The surface this nanobody covers is a stretch of beta strand, with a nearby helix and loops, on isopentenyl-diphosphate Delta-isomerase from Hyphomicrobium. Nothing here has been measured: the structures and every effect on binding are computed.

Target: MLLEEVVLVDHEDNEIGFAEKLEAHRQGALHRAFSVMVWDSKGRLLLQRRQVDKYHSGGLWTNTCCGHPRPGETTLQAAARRLNEEMRVICPLTPIGTFTYRAELDAGLTEHEFVHVFRGTYDGVIAPDPVECDGYSWTSPDVIRKQVAAEPQCFSAWFKKYVEAEWPIAPPG

Starting nanobody: QVQLVETGGGLVQPGGSLRLSCTASGFTFSRYVMTWYRQAPGKQRELVAVIYVIGGETNYTDSVRGRFTISRDNTKNMVYLQMNSLKPEDTAVYYCNVGTYDSWGQGTQVTVSS

Predicted complex (target, then binder):
Amino acid sequence: MLLEEVVLVDHEDNEIGFAEKLEAHRQGALHRAFSVMVWDSKGRLLLQRRQVDKYHSGGLWTNTCCGHPRPGETTLQAAARRLNEEMRVICPLTPIGTFTYRAELDAGLTEHEFVHVFRGTYDGVIAPDPVECDGYSWTSPDVIRKQVAAEPQCFSAWFKKYVEAEWPIAPPG
Amino acid sequence: QVQLVETGGGLVQPGGSLRLSCTASGFTFSRYVMTWYRQAPGKQRELVAVIYVIGGETNYTDSVRGRFTISRDNTKNMVYLQMNSLKPEDTAVYYCNVGTYDSWGQGTQVTVSS
Repeated sequence: MLLEEVVLVDHEDNEIGFAEKLEAHRQGALHRAFSVMVWDSKGRLLLQRRQVDKYHSGGLWTNTCCGHPRPGETTLQAAARRLNEEMRVICPLTPIGTFTYRAELDAGLTEHEFVHVFRGTYDGVIAPDPVECDGYSWTSPDVIRKQVAAEPQCFSAWFKKYVEAEWPIAPPG
Repeated sequence: QVQLVETGGGLVQPGGSLRLSCTASGFTFSRYVMTWYRQAPGKQRELVAVIYVIGGETNYTDSVRGRFTISRDNTKNMVYLQMNSLKPEDTAVYYCNVGTYDSWGQGTQVTVSS
């Protein structure tokens, strides 16, 4: 069984190699990622609270789902797989754009990611996998902005960058 | 290396129009969401408009909806912001962006004043 690997990329998202996931974060190496934004019909974004035992950013609120494609996996395949695993949601996902960022995380780790951003819609029951996630919330963008401004320490580093950039968490137009 | 160069700013009277342009290089332009932001003195930078890759979908902040139009030309690697019915509150430095959190151009100044 192979170690969990991520896809190393250049700034054009060309695959240039692979690295073990934790080592890529220790080195701050640019790697491919995805983020999923699931909206309900009331214009609210599905947020998750990360399980406290996650290897970084445990106990923090963030967007619906994020993660890394495996070698040979498309970002859409990875996004759909992880959305189902973590949040137990199955819905069509639309790629809406890409976002590159660098952020210092807890435990001496650095995220440096080329992120494929996906949007989905879902109005069903939310029952996330408790191993991955210990809370969820349907939250409007206005409330999100207020909460992040008031208590930024409660949100993941990448989610705060999405809030600052705004377009990754803009409701469908 | 990603380079974004904004042009087309200037001084204009209320009710007037300007067209901003952004020339982009150093990446495969057609693959990326393009955005316009603005920053007024003493204020945080705010999103103005976004044009997505798929379907030509656009979105706007409420204060400019119906007055501003974002567009792109993938053959010229250009993104545009047509600004009509300008108001003094539109006065700001305008920046285009390609979804990079850490890289910004110099921007172009728009001043709406009598």

Numbering runs sequentially along each chain, with no antibody scheme. Mutations are always in the binder, and each trial is compared with the current lead.

Trial 1 makes G26N and Y32S in CDR1 and Y101L in CDR3. The starting design has no dependable pose, so the old contacts are unknown. For this variant, predicted affinity improves greatly, and it becomes the current lead. L101 rests against target F99, E164 and A165, N26 grazes target E12, and S32 finds no steady partner. Leucine plausibly suits that partly nonpolar patch, though the three mutations share the credit.

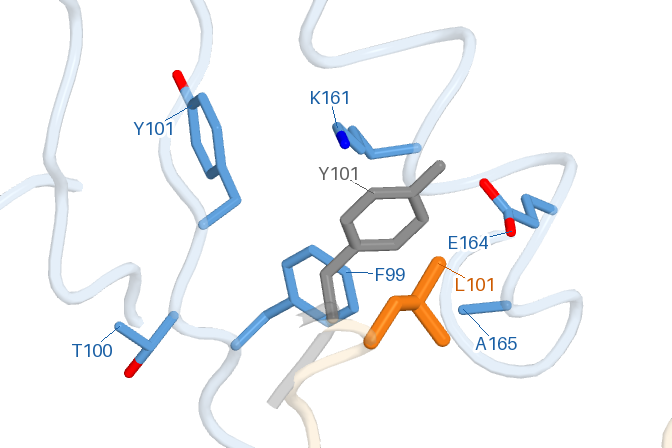
Y101L beside target F99, K161, E164 and A165, with the old side chain gray, the new one orange and target residues blue. The close-ups each come from a single predicted structure, whose polar contacts are dashed; the text goes by what most predictions agree on, which may be fewer bonds.

Trial 2 combines N26K, Y52A and E57Y. N26 grazes target E12, while in CDR2, Y52 lies against target I96 and W167 and E57 forms a salt bridge with target R119. Applied to this binder, the set is predicted to be very detrimental. No reliable pose remains, perhaps because a large contact surface and a charge pair disappear together.

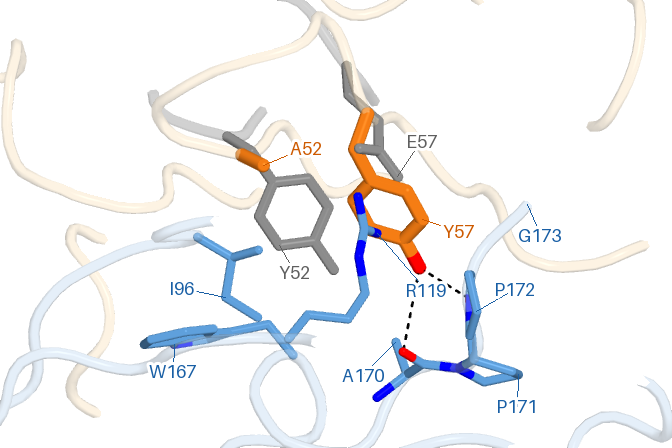
E57Y and Y52A near target I96, R119 and W167.

Trial 3 tries N59F, G99D and L101S. N59 skims target A170 and P171, G99 hydrogen-bonds backbone to backbone with target T100, and L101 covers target F99, E164 and A165. The combination is a large predicted loss, with no settled pose. Aspartate may crowd the backbone pairing, and serine offers little nonpolar surface.

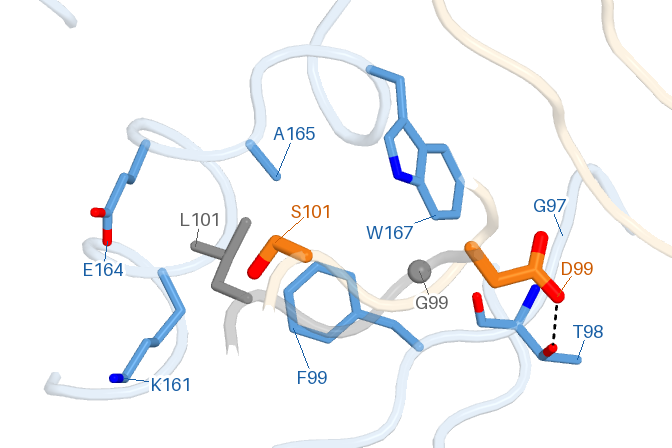
G99D and L101S near target T98, F99, E164 and A165.

Trial 4 is T35I alone, at a CDR1 position touching target W167. This variant's predicted affinity rises above the current lead's, so it takes over. I35 keeps that contact, and binder V33 now meets target G97. Trading a hydroxyl for more hydrocarbon probably makes a better partner for the tryptophan ring.

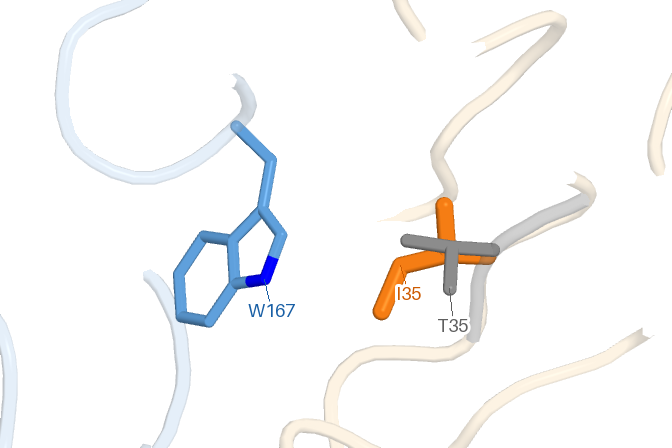
T35I beside target W167.

Trial 5 makes T100D in CDR3, where the threonine hydrogen-bonds to the backbone of the target's own T100. The modelled interaction is essentially undisturbed, and the current lead stays. D100 leans on the same residue without that bond, and binder L101 loses a contact with target K161. Apparently neither is essential.

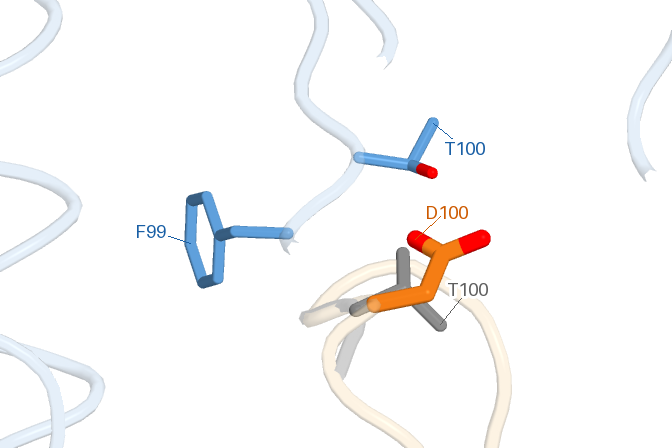
T100D beside target F99 and T100.

Trial 6 brings Y52F, E57G, G99S and D102G. The first three old residues engage target I96, R119 and the T100 backbone, respectively, while D102 brushes target T100, Y101 and R102. With these mutations, the binder is expected to grip far worse. It cannot be placed with confidence, and losing the salt bridge or the glycine at 99 could explain that.

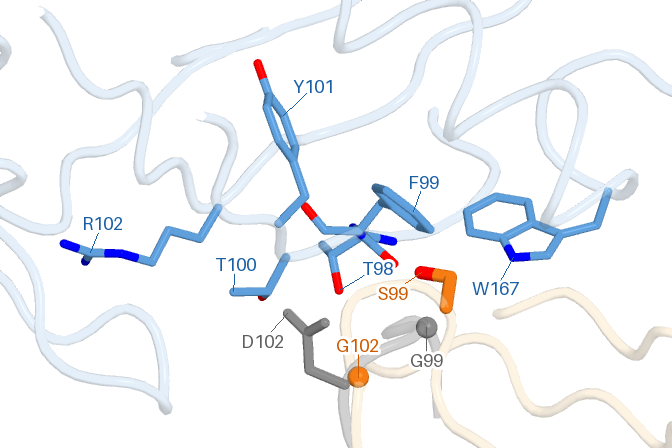
G99S and D102G laid onto the earlier design's pose, near target F99, T100, Y101 and R102.

Trial 7 tests F27Y, T100E, L101K and D102R. F27 skims target E12, binder T100 bonds to the target backbone, L101 contacts target F99, K161, E164 and A165, and D102 lightly meets the strand. Predicted affinity declines sharply, and no clear pose emerges. One suspect is the lysine, which puts charge against target F99 and close to target K161.

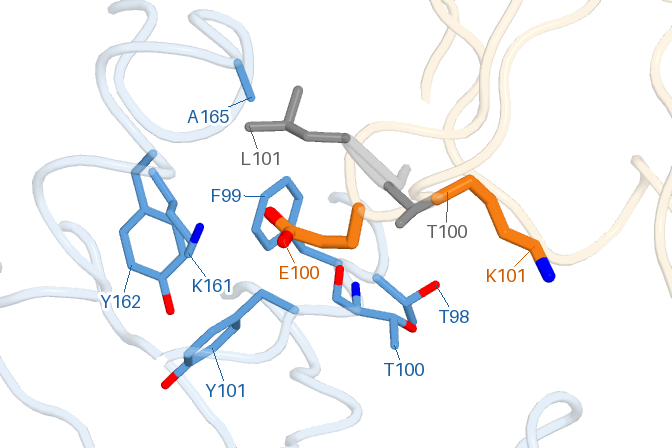
L101K and T100E laid onto the earlier design's pose, near target F99, T100, K161 and A165.

Trial 8 groups E57Q, T100S and L101A, changing the salt bridge to target R119, the hydrogen bond to target T100 and the leucine over target F99. Together they are predicted to be highly detrimental, leaving the pose uncertain. Glutamine keeps glutamate's shape without its charge, and alanine has little of leucine's reach, so either could be responsible.

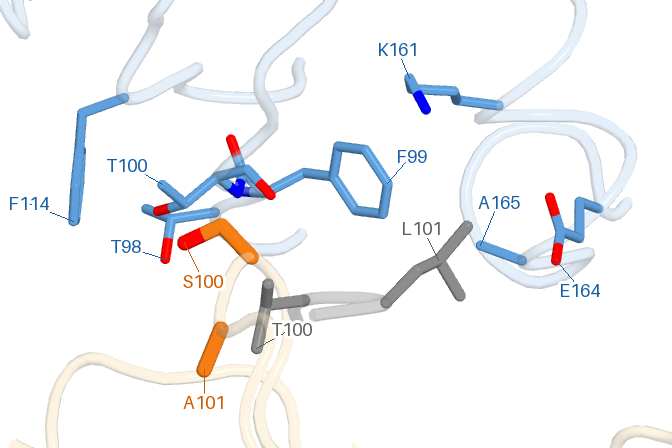
L101A and T100S laid onto the earlier design's pose, near target F99, T100, E164 and A165.

Trial 9 makes R31W, Y52S and L101P. R31 grazes target T98 and H116, Y52 sits on target I96, and L101 spans target F99 and the helix. This is a large computed loss for binding. A pose survives, but W31 only skims target G97 and T98, S52 hardly reaches I96, and P101 keeps only F99. Binder V53 and T100 also lose their hydrogen bonds to the target backbone, suggesting that the smaller side chains or the rigid proline loosen the fit along the strand.

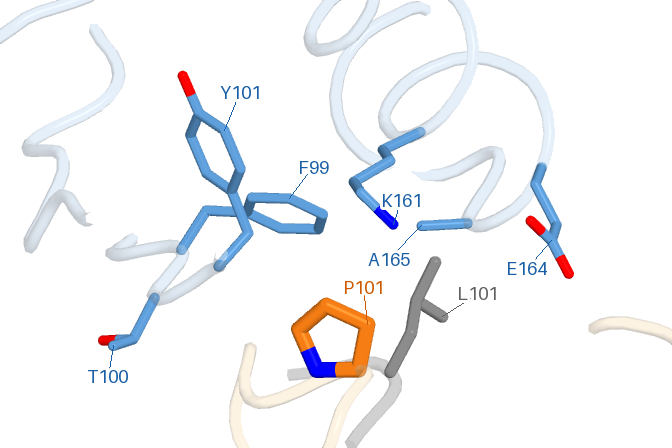
L101P near target F99, K161, E164 and A165.

Trial 10 combines F27K, F29L, T100D and D102S. F27 brushes target E12, F29 has no steady partner, binder T100 bonds to the target backbone, and D102 brushes target residues 100 to 102. Predicted affinity climbs above the current lead's, and all four mutations carry forward. K27 lightly meets target H11, E12 and F114, D100 rests on target T100, and L29 and S102 make no lasting contact. Binder L101 lets go of target K161, while framework R45 gains a salt bridge with target E164. That bridge may help, but no single mutation can be credited.

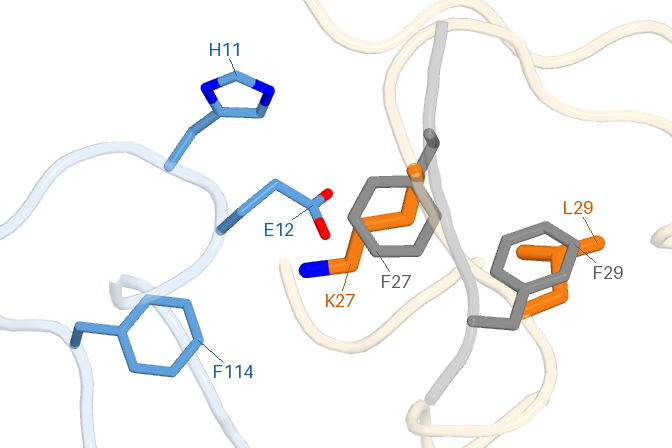
F27K and F29L near target H11, E12 and F114.

Trial 11 is Y52I, replacing the tyrosine that lies on target I96. Due to this mutation, the modelled interaction is undermined, and the current lead stays. I52 still touches I96, so the contacts alone don't explain the drop. A broad ring may simply fit better than a short, branched side chain.

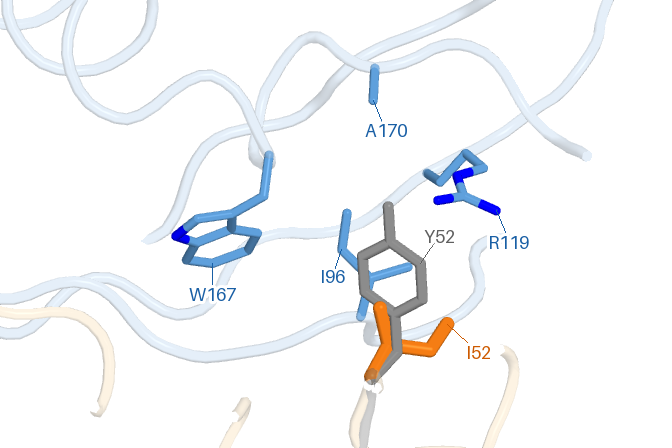
Y52I near target I96, R119 and W167.

Trial 12 makes K27H, where the lysine skims target H11, E12 and F114. With it, the binder is predicted to grip about the same, and it is not adopted. H27 sits against E12 and hydrogen-bonds to it. An extra bond at an interface's edge may earn little because water competes for the same groups.

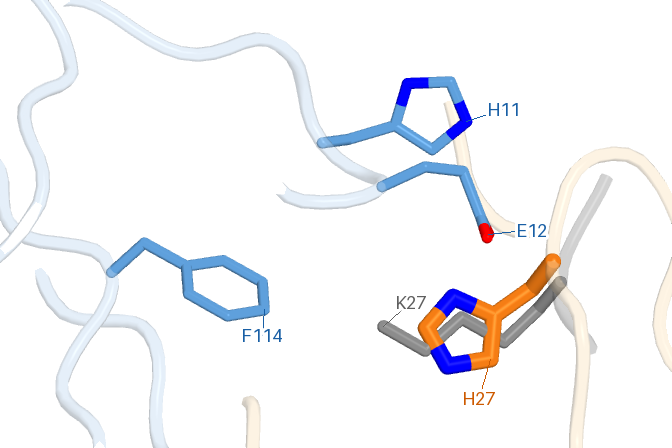
K27H near target H11, E12 and F114.

Trial 13 is G99A, at the glycine whose backbone pairs with target T100. Predicted affinity falls steeply, and one added methyl group leaves no trustworthy pose. The position probably lacks room for a side chain or needs a backbone shape that favors glycine, which also fits the aspartate and serine variants.

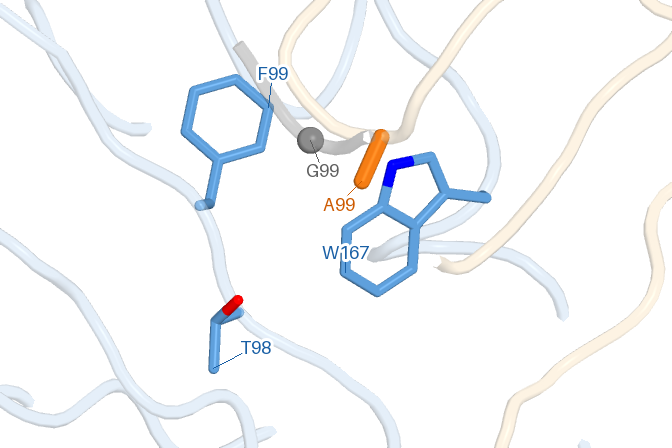
G99A near target T98, F99 and W167.

Trial 14 makes I54V in CDR2, where isoleucine contacts target T94 and P95. This is predicted to be neutral for binding, so the current lead is unchanged. Valine keeps both contacts, suggesting that the extra carbon contributes little.

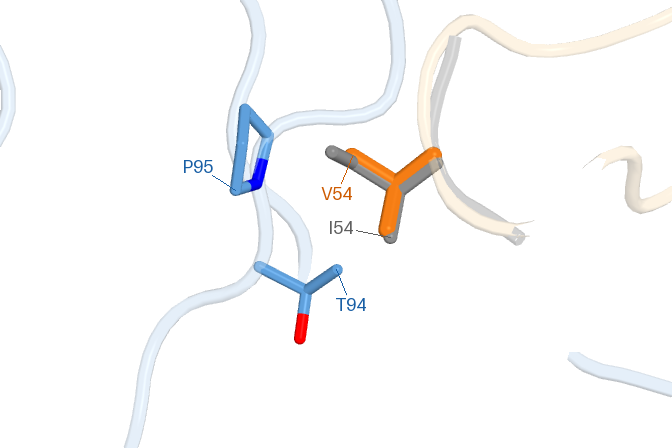
I54V beside target T94 and P95.

Trial 15 tries K27Y, T28N, V53G and V98L. K27 and T28 lightly touch the target loop around E12, and V98 grazes target T98. V53 pairs its backbone with target I96 and nestles against I96 and G97. The set is a large predicted loss. Y27 and N28 have no steady contacts, L98 still grazes T98, and G53 only brushes I96. Binder G99 trades its bond to target T100 for one to W167, and D100 picks up target F99, while V50 loses target W167 and I54 loses target P95. A flexible glycine at 53 may let the strand pairing slip, though it is not tested alone.

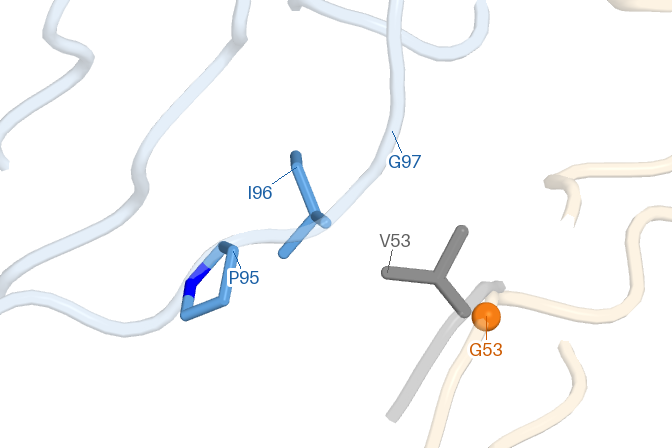
V53G near target P95, I96 and G97.

Trial 16 brings V33S, Y52E, N59R and G99F. V33 contacts target G97 and W167, Y52 covers target I96, N59 skims target A170 and P171, and G99 pairs with target T100. Predicted affinity sinks far below the current lead's, with no dependable pose. Since even alanine is poorly tolerated at 99, phenylalanine could be enough, and polar groups at 33 and 52 may add to the cost.

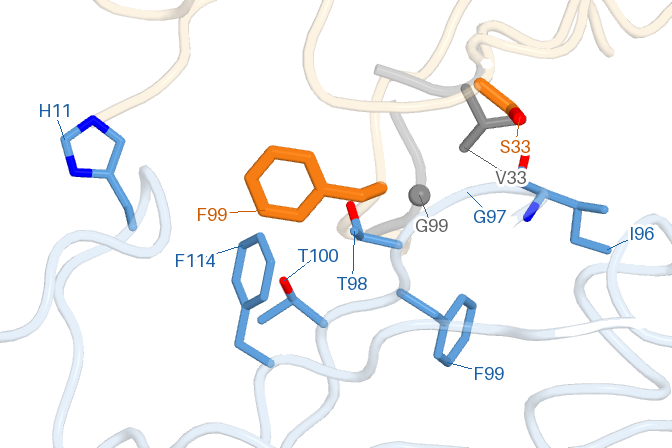
G99F and V33S laid onto the earlier design's pose, near target G97, T98, F99 and T100.

The best design overall comes from trial 10 and is predicted to bind far better than the start. It carries G26N, F27K, F29L, Y32S, T35I, T100D, Y101L and D102S.

Final nanobody: QVQLVETGGGLVQPGGSLRLSCTASNKTLSRSVMIWYRQAPGKQRELVAVIYVIGGETNYTDSVRGRFTISRDNTKNMVYLQMNSLKPEDTAVYYCNVGDLSSWGQGTQVTVSS

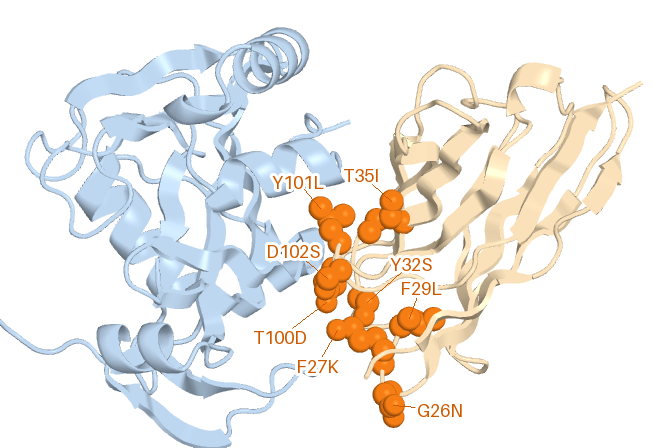
The whole final complex, with the target pale blue, the binder pale orange and side chains that differ from the start as orange spheres.

The predictions favor a binder that pairs its backbone with the target strand, through V53 at target I96 and G99 at target T100, and covers the nearby nonpolar surface. Target W167 is met by binder V33, I35, L47 and V50, with isoleucine preferred to threonine at 35. Tyrosine is favored over isoleucine at 52, while either isoleucine or valine serves at 54. Leucine at 101 and glutamate at 57, the partner of target R119, look worth keeping, although both are only ever changed alongside other residues. The framework contributes too: R45 pairs with target E164, Y37 bonds to the backbone of target A165, and L47 bonds to target E166.

Positions 27 and 100 allow some choice of polar side chain. Above all, the predictions argue against any side chain at 99 and, less directly, against shrinking the residues at 52, 53 and 101 or removing the charge at 57.